# An antibody Fv against acyl carrier protein

Target, acyl carrier protein from Synechococcus sp.: MSQEILEKVRSIVAEQLSVDAAEVKPESNFQNDLGADSLDTVELVMALEEAFDIEIPDEAAEGIATVGDAVSYIQEKKG

Starting Fv: VH: EVQLVESGGGLVKPGGSLKLSCTASGFTFSDYSMSWVRQTPEKRLEWVAFIKFDDSKKYYPDTVKGRFTISRDNAENTLYLQMSSLKSEDTAIYYCARNLLPLPRYWGLGTTLTVSS VL: DIQMTQSPSSLSASLGGRVTITCKASQDVGRRVAWYQHKPGKGPRLLIHYASRLRPGIPSRFSGSGSGRDYSFSISNLEPEDVATYYCLQYNSGLSFGAGTKLELK

A model of the two together, with the target as the first chain:
């Protein structure tokens, strides 16, 4: 798992969900652990697309439940 | 590049039926939820149908519920809108849109439906 | 359900100027407001989502703000290419568009 991608994702998640970055770990679930609702998840996906200049299809977005899932998807698309 | 091309519009009498088509290219169609949005002669935009990428969910506003049916053929990269019991207030330009989840993000050029005696 | 009251219905402004368009929601929409640009003969173009987030490739002279029920959209340094009709959209509960604002240059 790229530490650079992980740290950038952690920063975006902390800002988007208004949570402490220390609470944002690879295993953290957006809804169950970080308090996101479904629309928060939509806005988070869009923020990740914008930050990493990638496209996250709706099908893929539905499979992104944890911080680690997001990092893995971004790593796959970047390289 | 994302392309959405609507077709099947025309002139229909009140009470009639018509099926619109939207052919998609430049992306993996089966990965995206889709919508139909219409623009009335008064230039208002109104959402009329949503379909999830896997066909599992379809949503409609009350104004068209029971009269309009959204469907998709992922093998043919085509989105459909079956319209029945048409009324004069259904007169509009109908746009196919690829969603960013609930938000229509990429729109076609539209196809015109006129419902008139 | 949720109504978006957009004003004004039309604007006329000078090249290089600044305009502001507002939308008021009938209830709190939690910043789930988007802004679209629509030019004749083209499909609408998403400019802003979540009240203030600019989509990639949209010039920074476009901006949005607001919370609760009250939202604003502004264009600074107006250019000829900005002639269009602009719509707000709430996506907190269903989808509801504002009535649109037609922008013209003097």
């Amino acid at each position: 798992m790229s530490q650079e991608i992980l740290e950038k994702v952690r920063s975006i998640v902390a800002e988007q969900l208004s949570v402490d970055a220390a609470e944002v770990k690879p295993e953290s679930n957006f809804q169950n652990d970080l308090g996101a609702d479904s629309l928060d998840t939509v806005e988070l996906v869009m923020a990740l697309e914008e930050a990493f200049d990638i496209e996250i299809p709706d099908e893929a977005a539905e499979g992104i439940a944890t911080v680690g899932d997001a990092v893995s998807y971004i790593q796959e698309k970047k390289g | 590049e994302v392309q959405l091309v609507e077709s099947g519009g025309g002139l229909v009498k009140p009470g009639g039926s018509l099926k619109l088509s939207c052919t998609a290219s430049g992306f993996t169609f089966s990965d995206y939820s889709m919508s139909w949005v219409r623009q009335t002669p008064e230039k208002r935009l109104e959402w009329v149908a949503f379909i999830k990428f896997d066909d599992s969910k379809k949503y409609y506003p009350d104004t068209v519920k029971g009269r309009f049916t959204i469907s998709r053929d992922n093998a043919e990269n085509t989105l459909y809108l079956q319209m029945s019991s048409l009324k004069s207030e259904d007169t509009a330009i109908y746009y196919c849109a690829r969603n960013l989840l609930p938000l229509p993000r990429y729109w076609g050029l539209g196809t015109t439906l006129t419902v008139s005696s | 359900d949720i109504q978006m009251t957009q004003s004004p219905s039309s604007l006329s402004a000078s090249l290089g100027g600044r305009v502001t368009i507002t939308c008021k929601a009938s209830q709190d929409v939690g910043r789930r407001v988007a802004w679209y640009q629509h030019k004749p003969g083209k499909g609408p173009r998403l400019l802003i989502h979540y009240a203030s987030r600019l989509r990639p490739g949209i010039p920074s002279r476009f901006s949005g703000s607001g919370s609760g029920r009250d939202y604003s959209f502004s264009i600074s340094n107006l250019e000829p290419e900005d002639v269009a009709t602009y719509y707000c959209l709430q996506y907190n509960s269903g989808l509801s568009f504002g009535a649109g604002t037609k922008l013209e240059l003097k």

The site is largely helical and acidic, running from Asp37 to Glu62, with hydrophobic Leu39, Val42 and Met46 among the carboxylates. Binder residues carry H: (heavy) or L: (light), numbered sequentially along each chain; target residues have no prefix.

All structures and binding effects here come from prediction, not experiment. Each mutant is built from, and compared with, the running best.

## CDR-H1 and its partners along the acidic face

H:Tyr32 hydrogen-bonds to Glu55 and rests on Pro57; L:Tyr50 lies against Glu43. Does H:Tyr32Ala + L:Tyr50Ile affect binding?

Prediction: It seems to; binding weakens sharply. No reliable pose emerges, so contacts cannot explain the loss, though either ring may be needed.

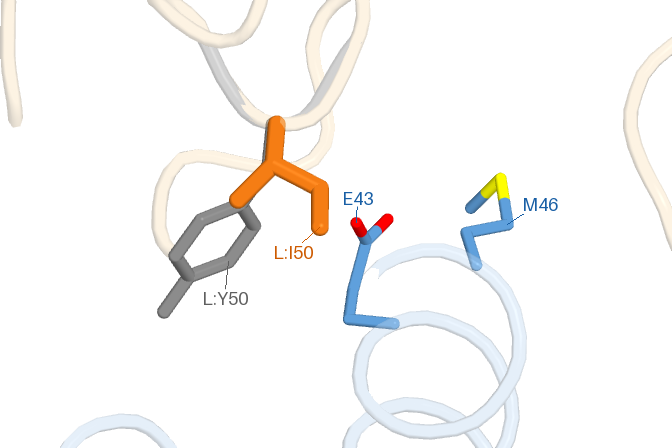
L:Tyr50Ile, overlaid on the earlier pose near Glu43 and Met46, with old side chains gray, new ones orange and target residues blue. In every panel, a dashed line is a polar contact in that particular model; the text counts only contacts that most of the models share.

H:Ser33 hydrogen-bonds to Asp58, and L:Tyr91 to Glu43. Would H:Ser33Lys + L:Tyr91Arg be worth keeping?

Prediction: No, binding declines steeply. The pose is again uncertain. Positive charge suits an acidic surface in principle, but these long side chains may not fit.

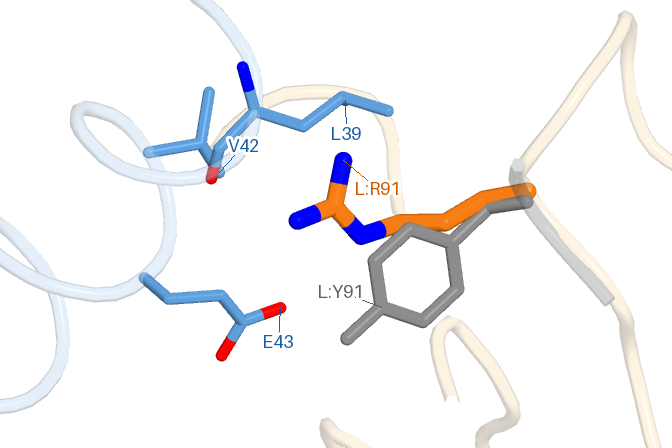
L:Tyr91Arg, overlaid on the earlier pose near Leu39, Val42 and Glu43.

H:Asp31 touches Pro57 and the like-charged Glu59; H:Leu101 contacts Val42 and Asp58. After H:Asp31Ser + H:Leu101His, does binding go down?

Prediction: No, it goes up, and this becomes the running best. H:Ser31 hydrogen-bonds to Glu59, plausibly turning repulsion into attraction. H:His101 keeps a backbone hydrogen bond to Asp58. Their contributions cannot be separated.

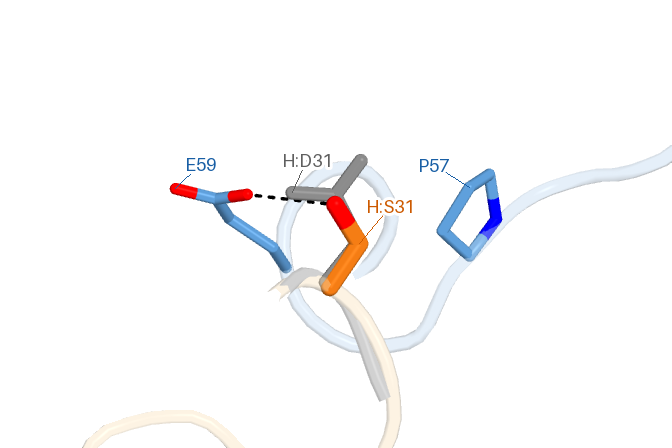
H:Asp31Ser beside Pro57 and Glu59.

H:Tyr32 holds Glu55 and Pro57, H:Leu100 covers Val45 and Met46, and L:Tyr50 meets Glu43. Does H:Tyr32Val + H:Leu100Gly + L:Tyr50Leu improve binding?

Prediction: No, it binds worse. The smaller residues only graze the target, the pose shifts, and L:Arg32 loses its salt bridges. Reduced packing is a likely cause.

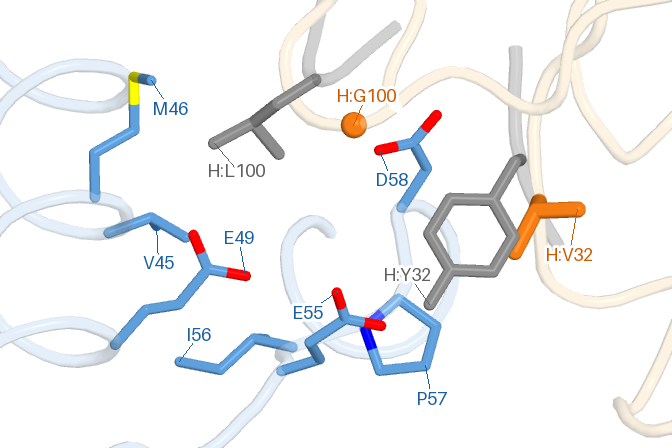
H:Leu100Gly and H:Tyr32Val near Val45, Met46, Glu55 and Pro57.

H:Phe53 lies across Asp58, Glu59 and Glu62; H:Arg98 forms a salt bridge with Glu55. Does H:Phe53His + H:Arg98Tyr affect binding?

Prediction: It seems to; binding weakens greatly. H:His53 misses Glu62, and H:Tyr98 offers Glu55 only a neutral hydrogen bond. Lost charge pairing, lost packing or both could be responsible.

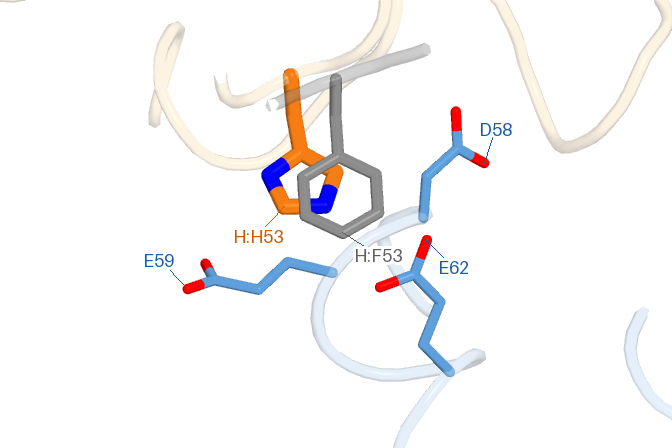
H:Phe53His beside Asp58, Glu59 and Glu62.

H:Ser31 hydrogen-bonds to Glu59, and H:Tyr32 to Glu55. Would H:Ser31Gly + H:Tyr32Arg be worth adopting?

Prediction: No, binding declines steeply. Without a dependable pose the cause is unclear, although glycine removes a hydroxyl and may loosen the loop.

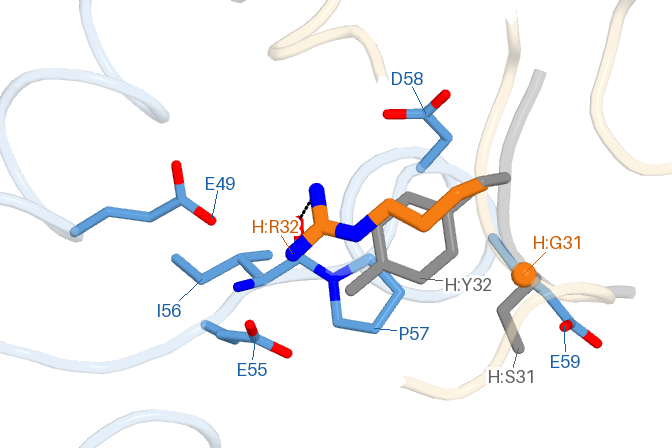
H:Tyr32Arg and H:Ser31Gly near Glu55, Pro57 and Glu59.

## The helix from Ser38 to Glu50

H:Pro102 touches Val42; L:Arg32 touches Leu39 and forms salt bridges with Asp37 and Asp40. After H:Pro102Arg + L:Arg32Tyr, does binding drop?

Prediction: No, it rises greatly, giving a new running best. H:Arg102 hydrogen-bonds to Ser38 and lies along Leu39 and Val42, while L:Tyr32 covers Leu39 and Glu43. H:His101 gains Val45, Met46 and Glu49. Broader packing apparently outweighs the lost salt bridges, including that of H:Arg105 with Glu49.

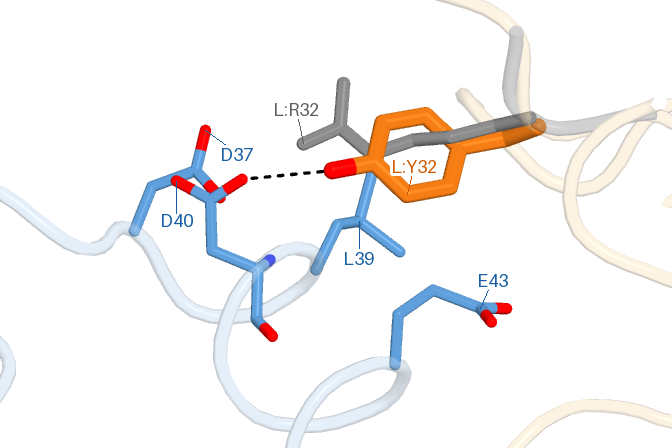
L:Arg32Tyr among Asp37, Leu39, Asp40 and Glu43.

H:Ser33 hydrogen-bonds to Asp58, and H:Leu100 rests on Met46. Does H:Ser33Thr + H:Leu100Tyr improve binding?

Prediction: No, it binds much worse. H:Thr33 keeps its bonds and H:Tyr100 adds some, to Glu50 and the Met46 backbone. However, H:His101 loses Val45 and its backbone bond to Asp58, and H:Arg102 loses Ser38. The larger ring may displace its neighbors.

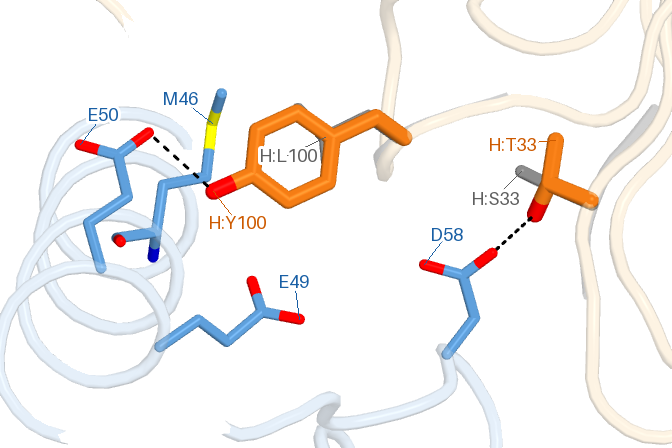
H:Leu100Tyr and H:Ser33Thr with Met46, Glu49, Glu50 and Asp58.

## CDR-H2 and the edges of the site

H:Ser33 bonds to Asp58 through both side chain and backbone; H:Asp55 and H:Lys57 make no lasting target contact. Does H:Ser33His + H:Asp55Gly + H:Lys57Val affect binding?

Prediction: It seems to; binding improves, and this is the new running best. H:His33 keeps the backbone bond and packs against Asp58. The other two remain out of contact. The added packing may help, as may removing an aspartate near an acidic target, but the contacts do not settle it.

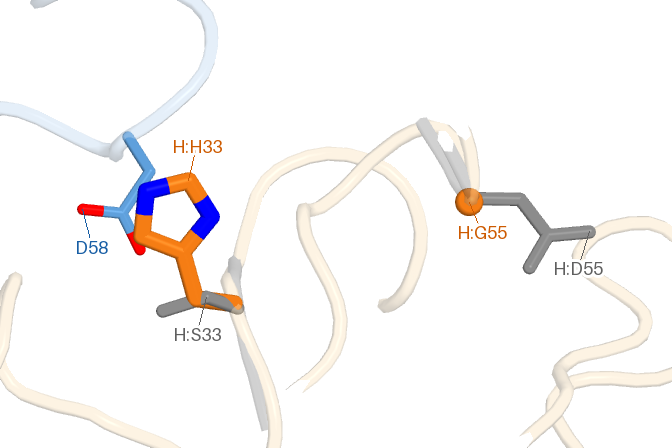
H:Ser33His and H:Asp55Gly, shown with Asp58.

H:Lys52 pairs with Glu62; L:Arg53 pairs with Glu43 and hydrogen-bonds to Gln16. Would H:Lys52Arg + L:Arg53Ser be worth keeping?

Prediction: No, binding declines. H:Arg52 preserves its salt bridge, whereas L:Ser53 reaches neither partner, making it the likelier cause.

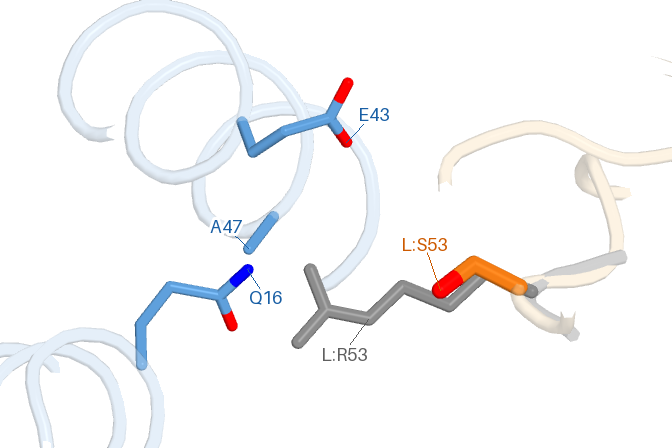
L:Arg53Ser near Gln16, Glu43 and Ala47.

## CDR-H3 between Val45 and Asp58

H:Phe53 spans Asp58, Glu59 and Glu62. H:His101 packs against Val45, Met46 and Glu49 and hydrogen-bonds to Glu49 and Asp58. After H:Phe53Tyr + H:His101Ile, does binding fall?

Prediction: Yes, sharply. H:Tyr53 adds a hydrogen bond to Glu62, but H:Ile101 moves toward Thr41 and Val42. It keeps a backbone bond to Asp58, yet its nonpolar side chain cannot link the two carboxylates, which probably matters.

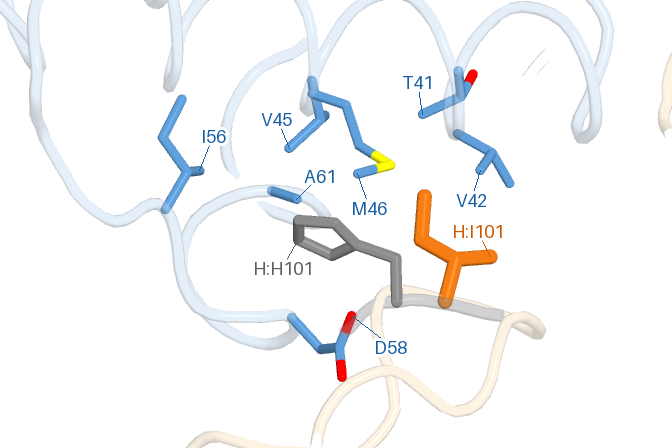
H:His101Ile among Thr41, Val42, Val45, Met46 and Asp58.

H:Tyr32 contacts Glu55 and Pro57, while H:His101 links Glu49 and Asp58. Does H:Tyr32Arg + H:His101Arg strengthen binding?

Prediction: No, it binds much worse. The arginines form salt bridges with all three acids, but H:Ser31 loses its side-chain bond to Glu59 and H:Arg102 leaves Val42. Charge pairing may not repay the cost of desolvating and ordering two flexible side chains.

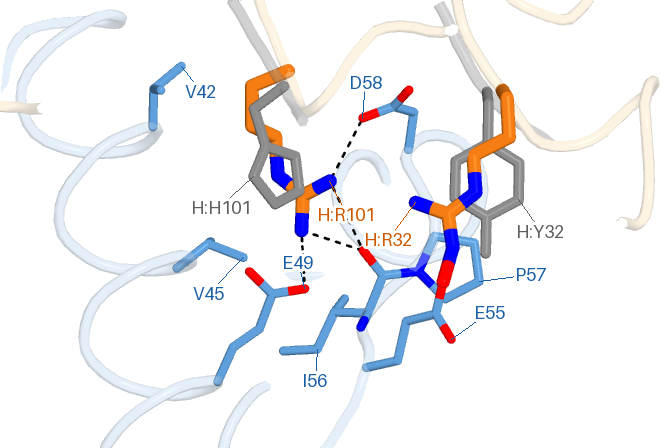
H:His101Arg and H:Tyr32Arg near Glu49, Glu55, Pro57 and Asp58.

H:His33 rests against Asp58, which H:His101 links to Glu49. Does restoring the starting residues with H:His33Ser + H:His101Leu affect binding?

Prediction: It seems to; binding weakens greatly. H:Ser33 regains its side-chain bond to Asp58, but H:Leu101 gives up Met46 and Glu49 for Thr41 and Val42. The resemblance to isoleucine suggests a shared problem.

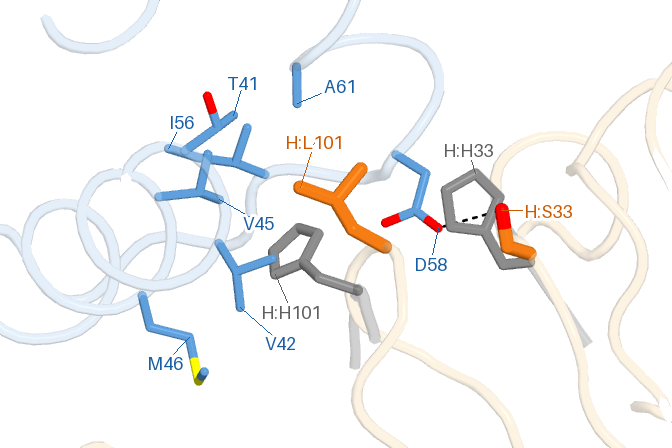
H:His101Leu and H:His33Ser near Thr41, Val42, Met46 and Asp58.

H:His101 sits against Val45 and Met46, and L:Tyr91 hydrogen-bonds to Glu43. Would H:His101Arg + L:Tyr91Phe be worth adopting?

Prediction: No, binding declines steeply. H:Arg101 again pairs with Glu49 and Asp58, but H:Arg102 loses Ser38, Leu39 and Val42. L:Phe91, lacking the hydroxyl, makes no stable contact. Either disruption could be costly.

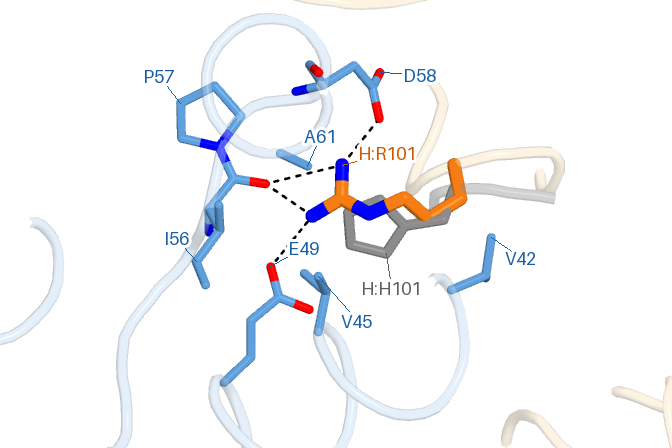
H:His101Arg among Val42, Val45, Glu49 and Asp58.

H:Ser31 hydrogen-bonds to Glu59, and H:His101 to Glu49 and Asp58. After H:Ser31Asp + H:His101Leu, does binding go down?

Prediction: Yes, sharply. H:Asp31 brings negative charge back beside Glu59, and H:Leu101 again misses Met46 and Glu49. Both probably contribute.

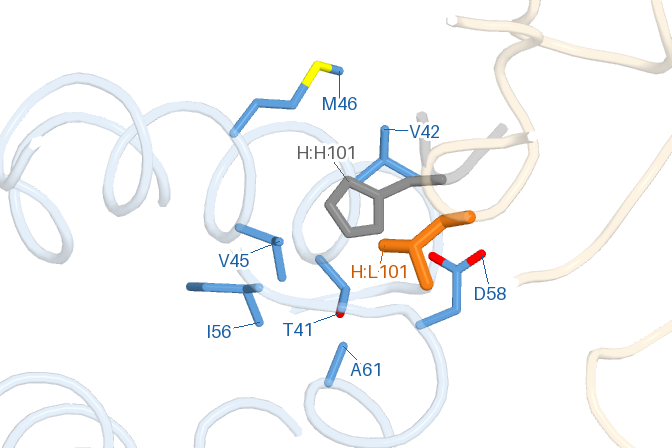
H:His101Leu near Thr41, Val42, Val45 and Asp58.

## What the target wants

The best design overall carries H:Asp31Ser + H:Ser33His + H:Asp55Gly + H:Lys57Val + H:Leu101His + H:Pro102Arg + L:Arg32Tyr. It is predicted to bind far better than the start, with a confidently modelled interface.

Its sequence: VH: EVQLVESGGGLVKPGGSLKLSCTASGFTFSSYHMSWVRQTPEKRLEWVAFIKFDGSVKYYPDTVKGRFTISRDNAENTLYLQMSSLKSEDTAIYYCARNLHRLPRYWGLGTTLTVSS VL: DIQMTQSPSSLSASLGGRVTITCKASQDVGRYVAWYQHKPGKGPRLLIHYASRLRPGIPSRFSGSGSGRDYSFSISNLEPEDVATYYCLQYNSGLSFGAGTKLELK

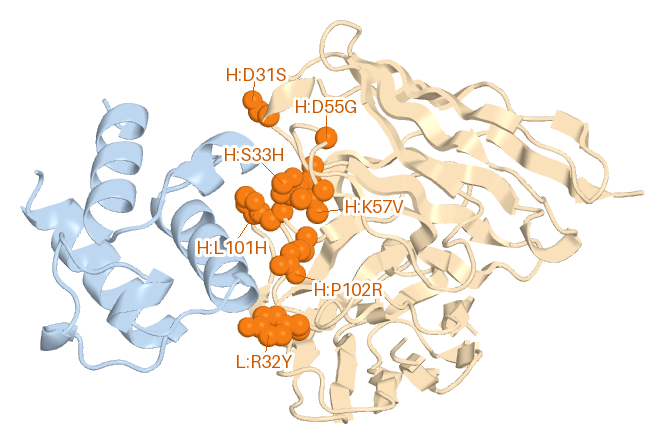
The final complex, with the target pale blue, the binder pale orange and side chains that differ from the start as orange spheres.

Since replacements always came in groups, preferences at single positions are inferences. Along Glu55 to Glu62, the predictions favor a small neutral hydrogen-bond donor at H:31, rings at H:32, H:33 and H:53, and positive charges at H:52 and H:98.

On the helix, they favor leucine at H:100 against Met46, histidine at H:101 combining packing with bonds to Glu49 and Asp58, and H:Arg102 with L:Tyr32 over Leu39. Around Glu43, they favor keeping L:Tyr50, L:Arg53 and L:Tyr91.

They disfavor an acid beside Glu59, smaller replacements for the contacting tyrosines, and aliphatic residues or arginine at H:101. Extra salt bridges or hydrogen bonds bring no predicted gain in the mutants where neighboring residues lose their hold.